Interviewer: The binder covers a mostly helical surface of a DinB-like domain-containing protein, along with neighbouring loops and strand residues.

The target sequence is: MKRLLAFLLFSMFSAATLLAQKPNFIEGVGQGYDGEWTHVSRQLIALAEAIPADKYAWRPAPGVRSTGEVIMHIAGANFYFLSLMGQKLPPDFQSVDEEKVAPEKAKVVDWLKRSLDAAGNARAHVTAADLKKTAKFLDHTVTHDDIYLRMVIHNNEHMGQLVAYARMNGVVPPWSEK

The starting minibinder is: MSKTEILKKVAREYAARYGPLTEDQKKEVRRFFAVLKEVYGDTDNDLEFAFMARKILDGVAGRF

Predicted starting complex, target first:
């Protein structure tokens, strides 16, 4: 009993450690939307955690987003895309000032993770019929499938931006560390 | 606050932070704000409405 329990706890700890491993090049390939979402979500979290707190207010030029502002924009956009498909904003997000929160790494990382979890949970419960439902994306009528595609693309474009920000601040993306 | 007043406030605050929109961007913002009012103007949730208006500005301005 005690040896079995210790083995089970060790196995759970080892599985959690493996799940926290750096995303690699092949992660999610061949698994459709779910694979691509898992991959970009892990890349975003890894970058957000690797960039030091004192670089969250840094921006490459006046008038462009800072590190923390990019990440809050990702989180807000994830909630926005979900709202087009009928999901309500989290009550505590509705009063968030993204620019005011942006310098605070711990809060920014928490919002990112919550937004990624919300999008992943919504997708996990979607049926093929749900993907064919229509929604208004501004002046376009689109399907829910179109919204999910735009969402993964939008997260990935800002992932590329954060790689550049990390590199400009001497931070090697975790999956590129030797 | 009316939905029109919320939209004006969101646009003014955005411009104060990031500078004025171009005339083409203002035209697009006005068009998309009209769509937002048509689709969501009956909401009781002014904070959510303001959030959606802000996302329009984010998209039109194209700030990275």
């Amino acid at each position: 009993m005690k040896r079995l329990l210790a083995f089970l706890l060790f196995s759970m700890f080892s599985a959690a450690t493996l799940l926290a491993q750096k995303p690699n090049f092949i992660e999610g390939v061949g698994q459709g939307y779910d694979g691509e979402w898992t991959h970009v979500s892990r890349q975003l979290i890894a970058l957000a955690e690797a960039i030091p707190a004192d670089k969250y207010a840094w921006r490459p030029a006046p008038g462009v987003r800072s590190t923390g502002e990019v990440i809050m924009h990702i989180a807000g956009a994830n909630f926005y895309f979900l709202s087009l498909m009928g999901q309500k904003l989290p009550p505590d997000f509705q009063s968030v000032d993204e620019e005011k929160v942006a310098p605070e790494k711990a809060k920014v990382v928490d919002w990112l993770k919550r937004s990624l979890d919300a999008a992943g949970n919504a997708r996990a419960h979607v049926t093929a019929a749900d993907l064919k439902k229509t929604a208004k994306f501004l002046d376009h009528t689109v399907t829910h499938d179109d919204i999910y595609l735009r969402m993964v693309i939008h997260n990935n474009e800002h992932m590329g931006q954060l790689v550049a920000y990390a590199r400009m601040n001497g931070v090697v993306p975790p999956w590129s560390e030797k | 606050m009316s939905k029109t007043e919320i939209l004006k406030k969101v646009a003014r605050e955005y411009a104060a932070r990031y500078g004025p929109l171009t005339e083409d961007q203002k035209k697009e913002v006005r068009r998309f704000f009209a769509v937002l009012k048509e689709v969501y103007g009956d909401t009781d949730n002014d904070l959510e409405f303001a959030f959606m208006a802000r996302k329009i500005l984010d998209g039109v301005a194209g700030r990275f």

How should we read the comparisons?

Designer: All structures and binding effects here are computed, not measured. Each design mutates the best binder so far, which we call the reference.

Interviewer: Binder Glu48, in helix 3, rests against target Leu89 and hydrogen-bonds to its backbone. Is Glu48→Trp beneficial?

Designer: No, it is predicted to be inconsequential, so the reference stays. Tryptophan still touches Leu89 and hydrogen-bonds to target Ser83 instead, perhaps an even trade.

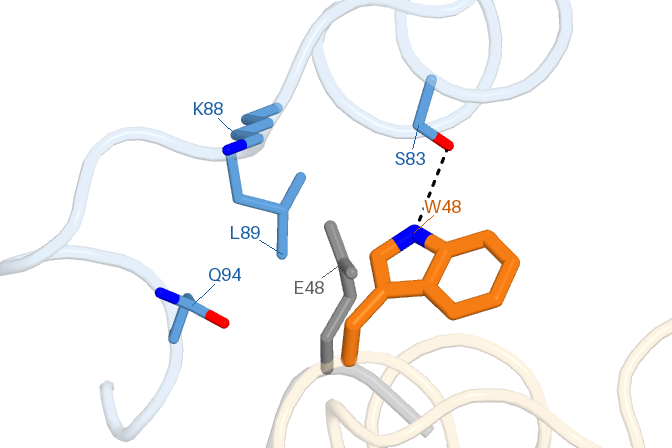
Glu48→Trp, with the old side chain gray, the new one orange, and target Ser83, Lys88, Leu89 and Gln94 blue. These views use one predicted model apiece and draw its polar contacts as dashes; the discussion ignores those that don't recur across predictions.

Interviewer: In the same helix, Leu47 touches target Gln94 and Ser95, while Lys55 lies against Tyr80 and pairs with Glu98. Does Leu47→His with Lys55→Ser bind less well?

Designer: Yes, less well in the prediction. His47 keeps Gln94 and Ser55 keeps Tyr80, but the Glu98 salt bridge disappears, as does one between binder Arg54 and target Glu99. Lost charge pairing may contribute, though neither mutation is isolated.

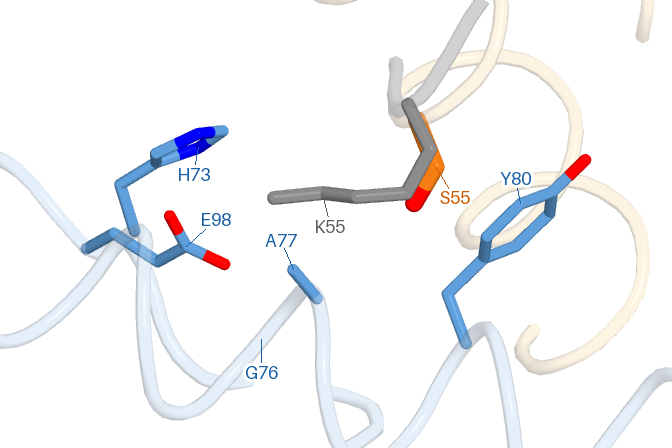
Lys55→Ser beside target Tyr80 and Glu98.

Interviewer: Binder Tyr18, in helix 1, touches and hydrogen-bonds to target Glu99. Does Tyr18→Asn hold on more tightly?

Designer: The prediction says yes, and this becomes the reference. Asparagine only grazes Glu99, while binder Val35 shifts from target Leu138 to Lys136 and Asp139, and binder Val39 reaches Lys136. That rearrangement may help; the local contacts don't explain the gain.

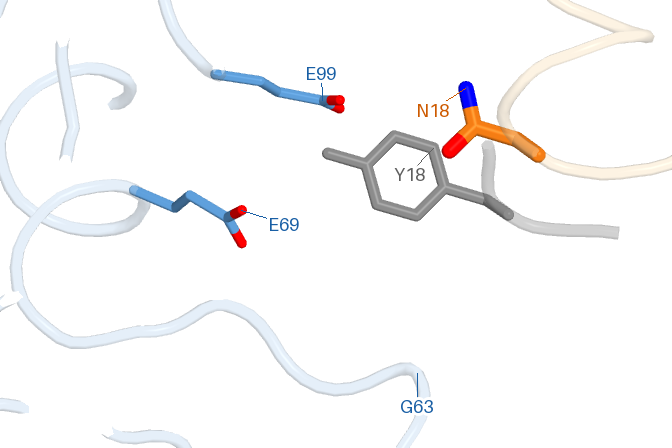
Tyr18→Asn with target Gly63, Glu69 and Glu99.

Interviewer: The binder's terminal Phe64 now nestles among target His73, Ala77, Tyr80, Phe81 and His154. What happens with Phe64→Asn?

Designer: Predicted binding falls sharply. Asparagine makes only glancing contacts, presumably being too small and polar for this largely aromatic pocket.

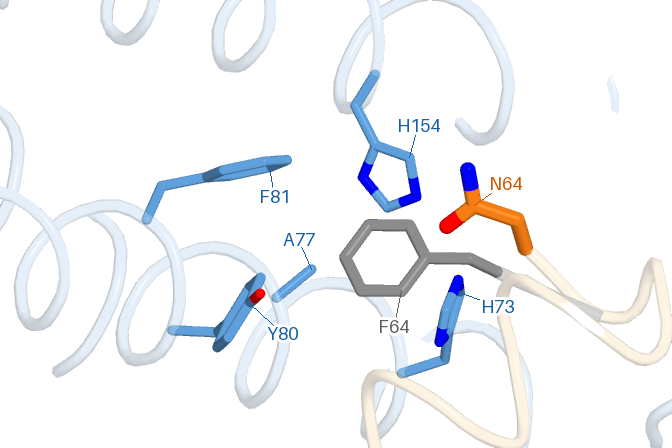
Phe64→Asn among target His73, Ala77, Tyr80, Phe81 and His154.

Interviewer: Binder Gly59, in helix 3, has no lasting target contact. Can Gly59→Ile be regarded as beneficial?

Designer: Yes, it is predicted to help, and it joins Asn18 in the reference. Isoleucine reaches target Tyr80 and Leu138, probably filling a hydrophobic gap that glycine leaves open.

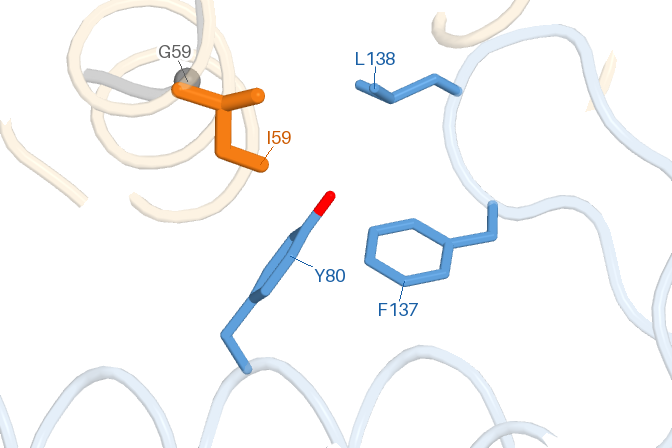
Gly59→Ile beside target Tyr80, Phe137 and Leu138.

Interviewer: Binder Glu48 still meets target Leu89, and Phe64 sits in its pocket, its backbone hydrogen-bonding to target His154 and His158. Does Glu48→Ser with Phe64→Leu bind less well?

Designer: Yes, far less well as modelled. Serine keeps the Leu89 hydrogen bond without the packing, leucine touches only His73, and binder Asp58 loses its salt bridge to target Arg65. An underfilled pocket is plausible, but both mutations may contribute.

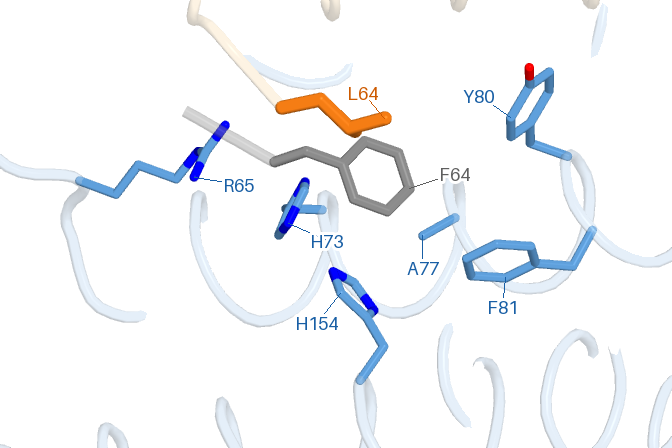
Phe64→Leu with target Arg65, His73, Tyr80 and His154.

Interviewer: From that same pocket, does Phe64→Tyr grip the target more tightly?

Designer: Seemingly not; its predicted grip loosens. Tyrosine merely brushes target His73, His154 and a few neighbours. Its extra hydroxyl may be hard to accommodate, displacing the ring.

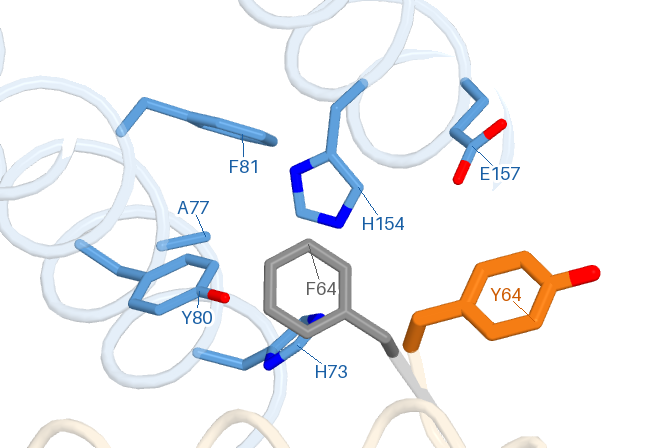
Phe64→Tyr with target His73, Tyr80, His154 and Glu157.

Interviewer: Binder Lys55 lies along target Gly76 and Tyr80 and pairs with Glu98. What happens with Lys55→Val?

Designer: Binding is expected to go down. Valine keeps only Tyr80, and binder Phe51, Met52 and Ile59 each lose a contact. Lysine apparently offers both a long packing surface and a charged tip.

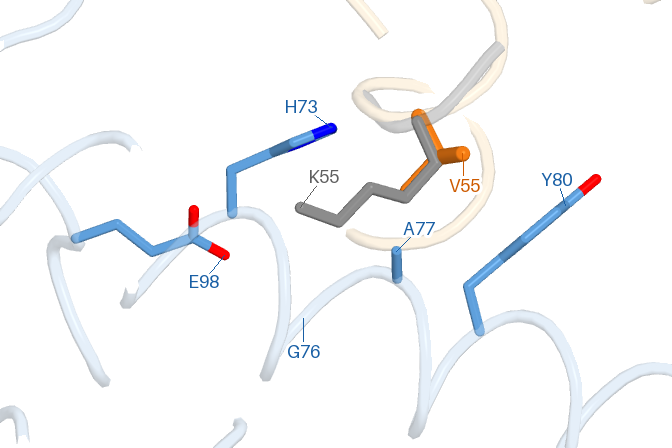
Lys55→Val beside target Gly76, Tyr80 and Glu98.

Interviewer: Binder Asp58, in helix 3, forms a salt bridge with target Arg65. Is Asp58→Ala beneficial?

Designer: No, its computed effect is negligible. Alanine makes no stable target contact, so the bridge seems dispensable, perhaps because water competes for those charges.

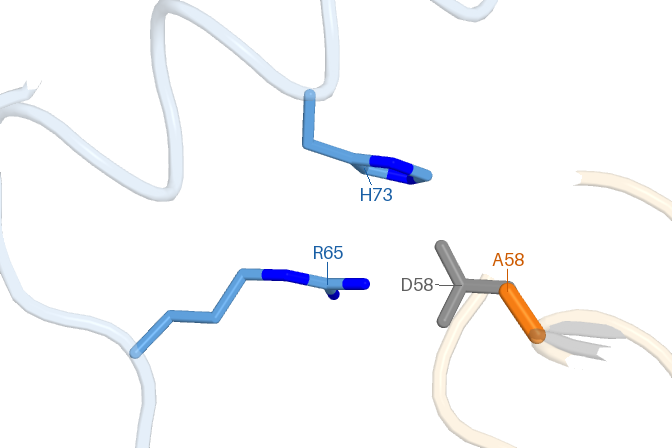
Asp58→Ala near target Arg65 and His73.

Interviewer: Binder Glu28, in helix 2, has no regular partner on the target. Does Glu28→Lys bind less well?

Designer: No, it is predicted to bind just as well. Lysine finds no partner either, which probably explains why reversing the charge matters so little.

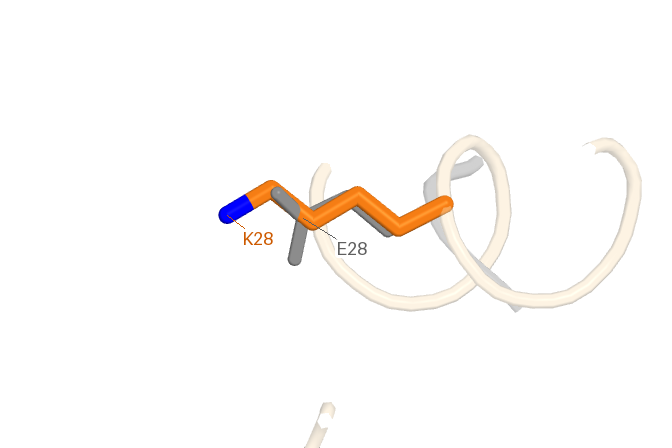
Glu28→Lys, with no target residue near enough to draw.

Interviewer: Also in helix 2, Phe32 leans on target Leu138 and Asp139. Does Phe32→Arg hold on more tightly?

Designer: Seemingly not; the modelled grip stays similar, and the reference is unchanged. Arginine keeps Leu138 and forms a salt bridge with Asp139, possibly offsetting the lost ring.

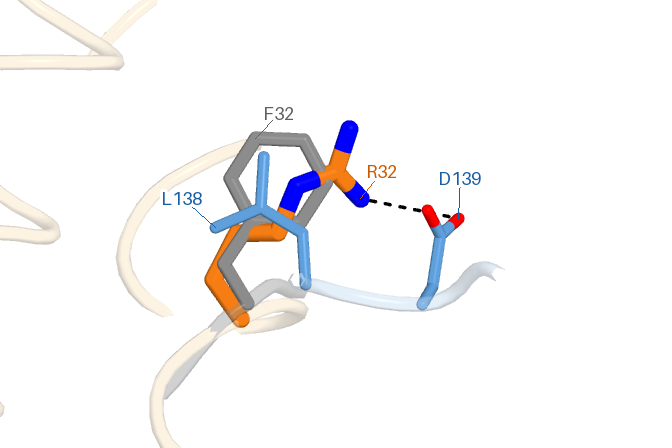
Phe32→Arg beside target Leu138 and Asp139.

Interviewer: In the binder's tail, Arg63 hydrogen-bonds through its backbone to target Arg65, despite their like charges, and Phe64 occupies the pocket. What happens with Arg63→Lys plus Phe64→Trp?

Designer: Predicted binding goes down. Lysine keeps the backbone bond, and tryptophan touches the same pocket residues, but the bond to target His158 and the binder's Asp58 bridge vanish. The bigger ring may shift the tail, though the mutations' effects can't be separated.

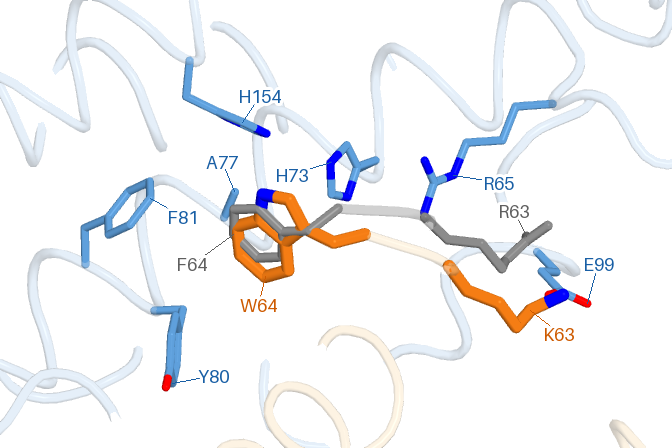
Arg63→Lys and Phe64→Trp with target Arg65, His73, Tyr80, Glu99 and His154.

Interviewer: Binder Met52, in helix 3, contacts target Tyr80 and Ser83. Is Met52→Val beneficial?

Designer: No, it is predicted to be strongly detrimental. Valine reaches only Tyr80. That modest contact loss hardly explains so large a drop, although a short, beta-branched residue may also suit this helix poorly.

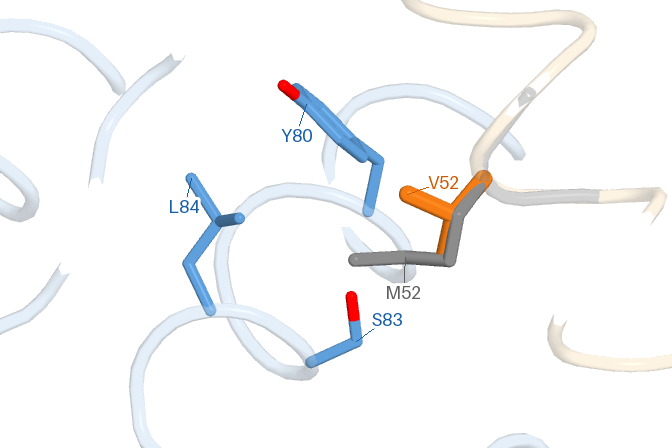
Met52→Val beside target Tyr80, Ser83 and Leu84.

Interviewer: Back to binder Glu48, with its packing and hydrogen bond at target Leu89. Does Glu48→Ser alone bind less well?

Designer: Yes, computed binding weakens. Serine only skims target Leu89 and Gln94, and new contacts between binder Tyr40 and target Leu84 don't make up the difference. Since tryptophan is tolerated here, reach probably matters more than charge.

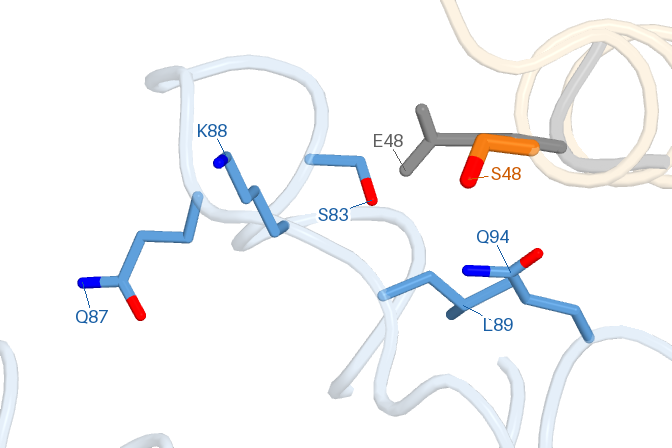
Glu48→Ser with target Ser83, Leu89 and Gln94.

Interviewer: Binder Asp58 pairs with target Arg65 in the reference. Does Asp58→Pro hold on more tightly?

Designer: Seemingly not; its predicted grip loosens greatly, and the binder can't be placed reliably on the target. Alanine is tolerated without the bridge, so the likely cause is proline disrupting helix 3.

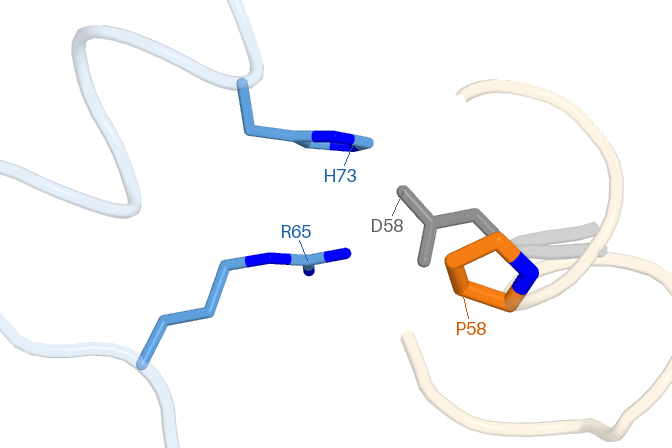
Asp58→Pro with target Arg65 and His73.

Interviewer: Binder Asn18 scarcely meets target Glu99, while Phe32 touches target Leu138 and Asp139. What happens with Asn18→Tyr plus Phe32→Ala?

Designer: Predicted binding goes up, and both enter the reference. Tyr18 regains its packing and hydrogen bond with Glu99, Ala32 keeps Leu138, and binder Arg63 gains a salt bridge to Glu99. The binder may settle differently, but neither mutation alone gets the credit, particularly as removing Tyr18 is favored in the starting design.

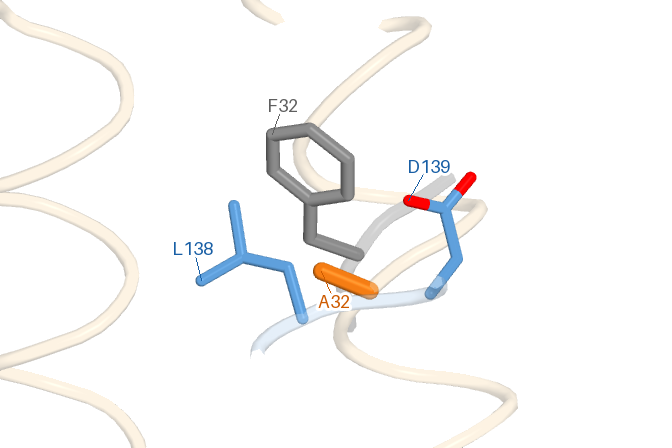
Phe32→Ala beside target Leu138 and Asp139.

Interviewer: Binder Arg17, in helix 1, pairs with target Asp97 and Glu99, and Leu47 touches target Gln94. Is Arg17→Lys with Leu47→Lys beneficial?

Designer: No, the pair is inconsequential in the prediction. Lys17 pairs only with Glu99, Lys47 keeps Gln94, and binder Tyr18 loses its Glu99 packing. The retained charge and contact may be enough.

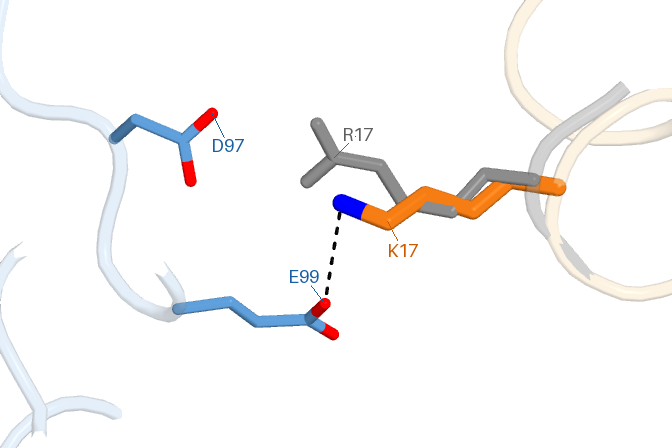
Arg17→Lys beside target Asp97 and Glu99.

Interviewer: Which design comes out best overall?

Designer: The one carrying Phe32→Ala and Gly59→Ile, with position 18 back to tyrosine. It is predicted to bind far better than the start, with a confidently modelled interface.

Its sequence is: MSKTEILKKVAREYAARYGPLTEDQKKEVRRAFAVLKEVYGDTDNDLEFAFMARKILDIVAGRF

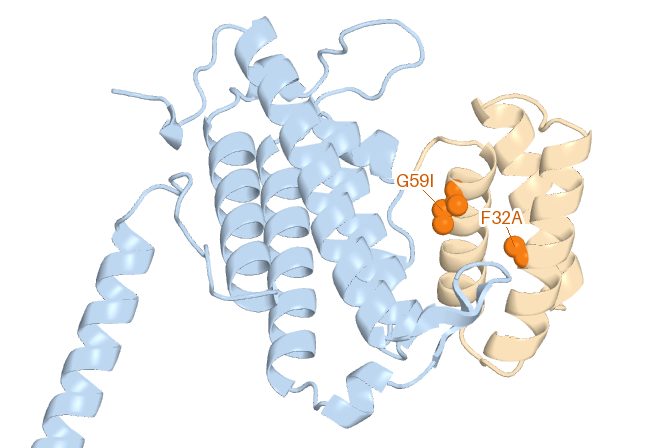
The final complex, with the target pale blue, the binder pale orange, and the side chains from Phe32→Ala and Gly59→Ile as orange spheres.

Interviewer: What does this target want from a binder?

Designer: The predictions favor hydrophobic packing from helix 3 around target Tyr80, supplied by Phe51, Met52 and Ile59, although Phe51 is never varied. They also favor lysine at binder position 55, reaching target Glu98, and a side chain at 48 long enough to lie against target Leu89. At binder position 64, phenylalanine suits the aromatic pocket best among the designs compared.

Binder positions 28, 32 and 58 look more forgiving, as do 17 and 47 when changed together to lysine. The preference at 18 may depend on its surroundings. The predictions argue against proline at 58, valine at 52 or 55, serine at 48, and polar replacements for Phe64.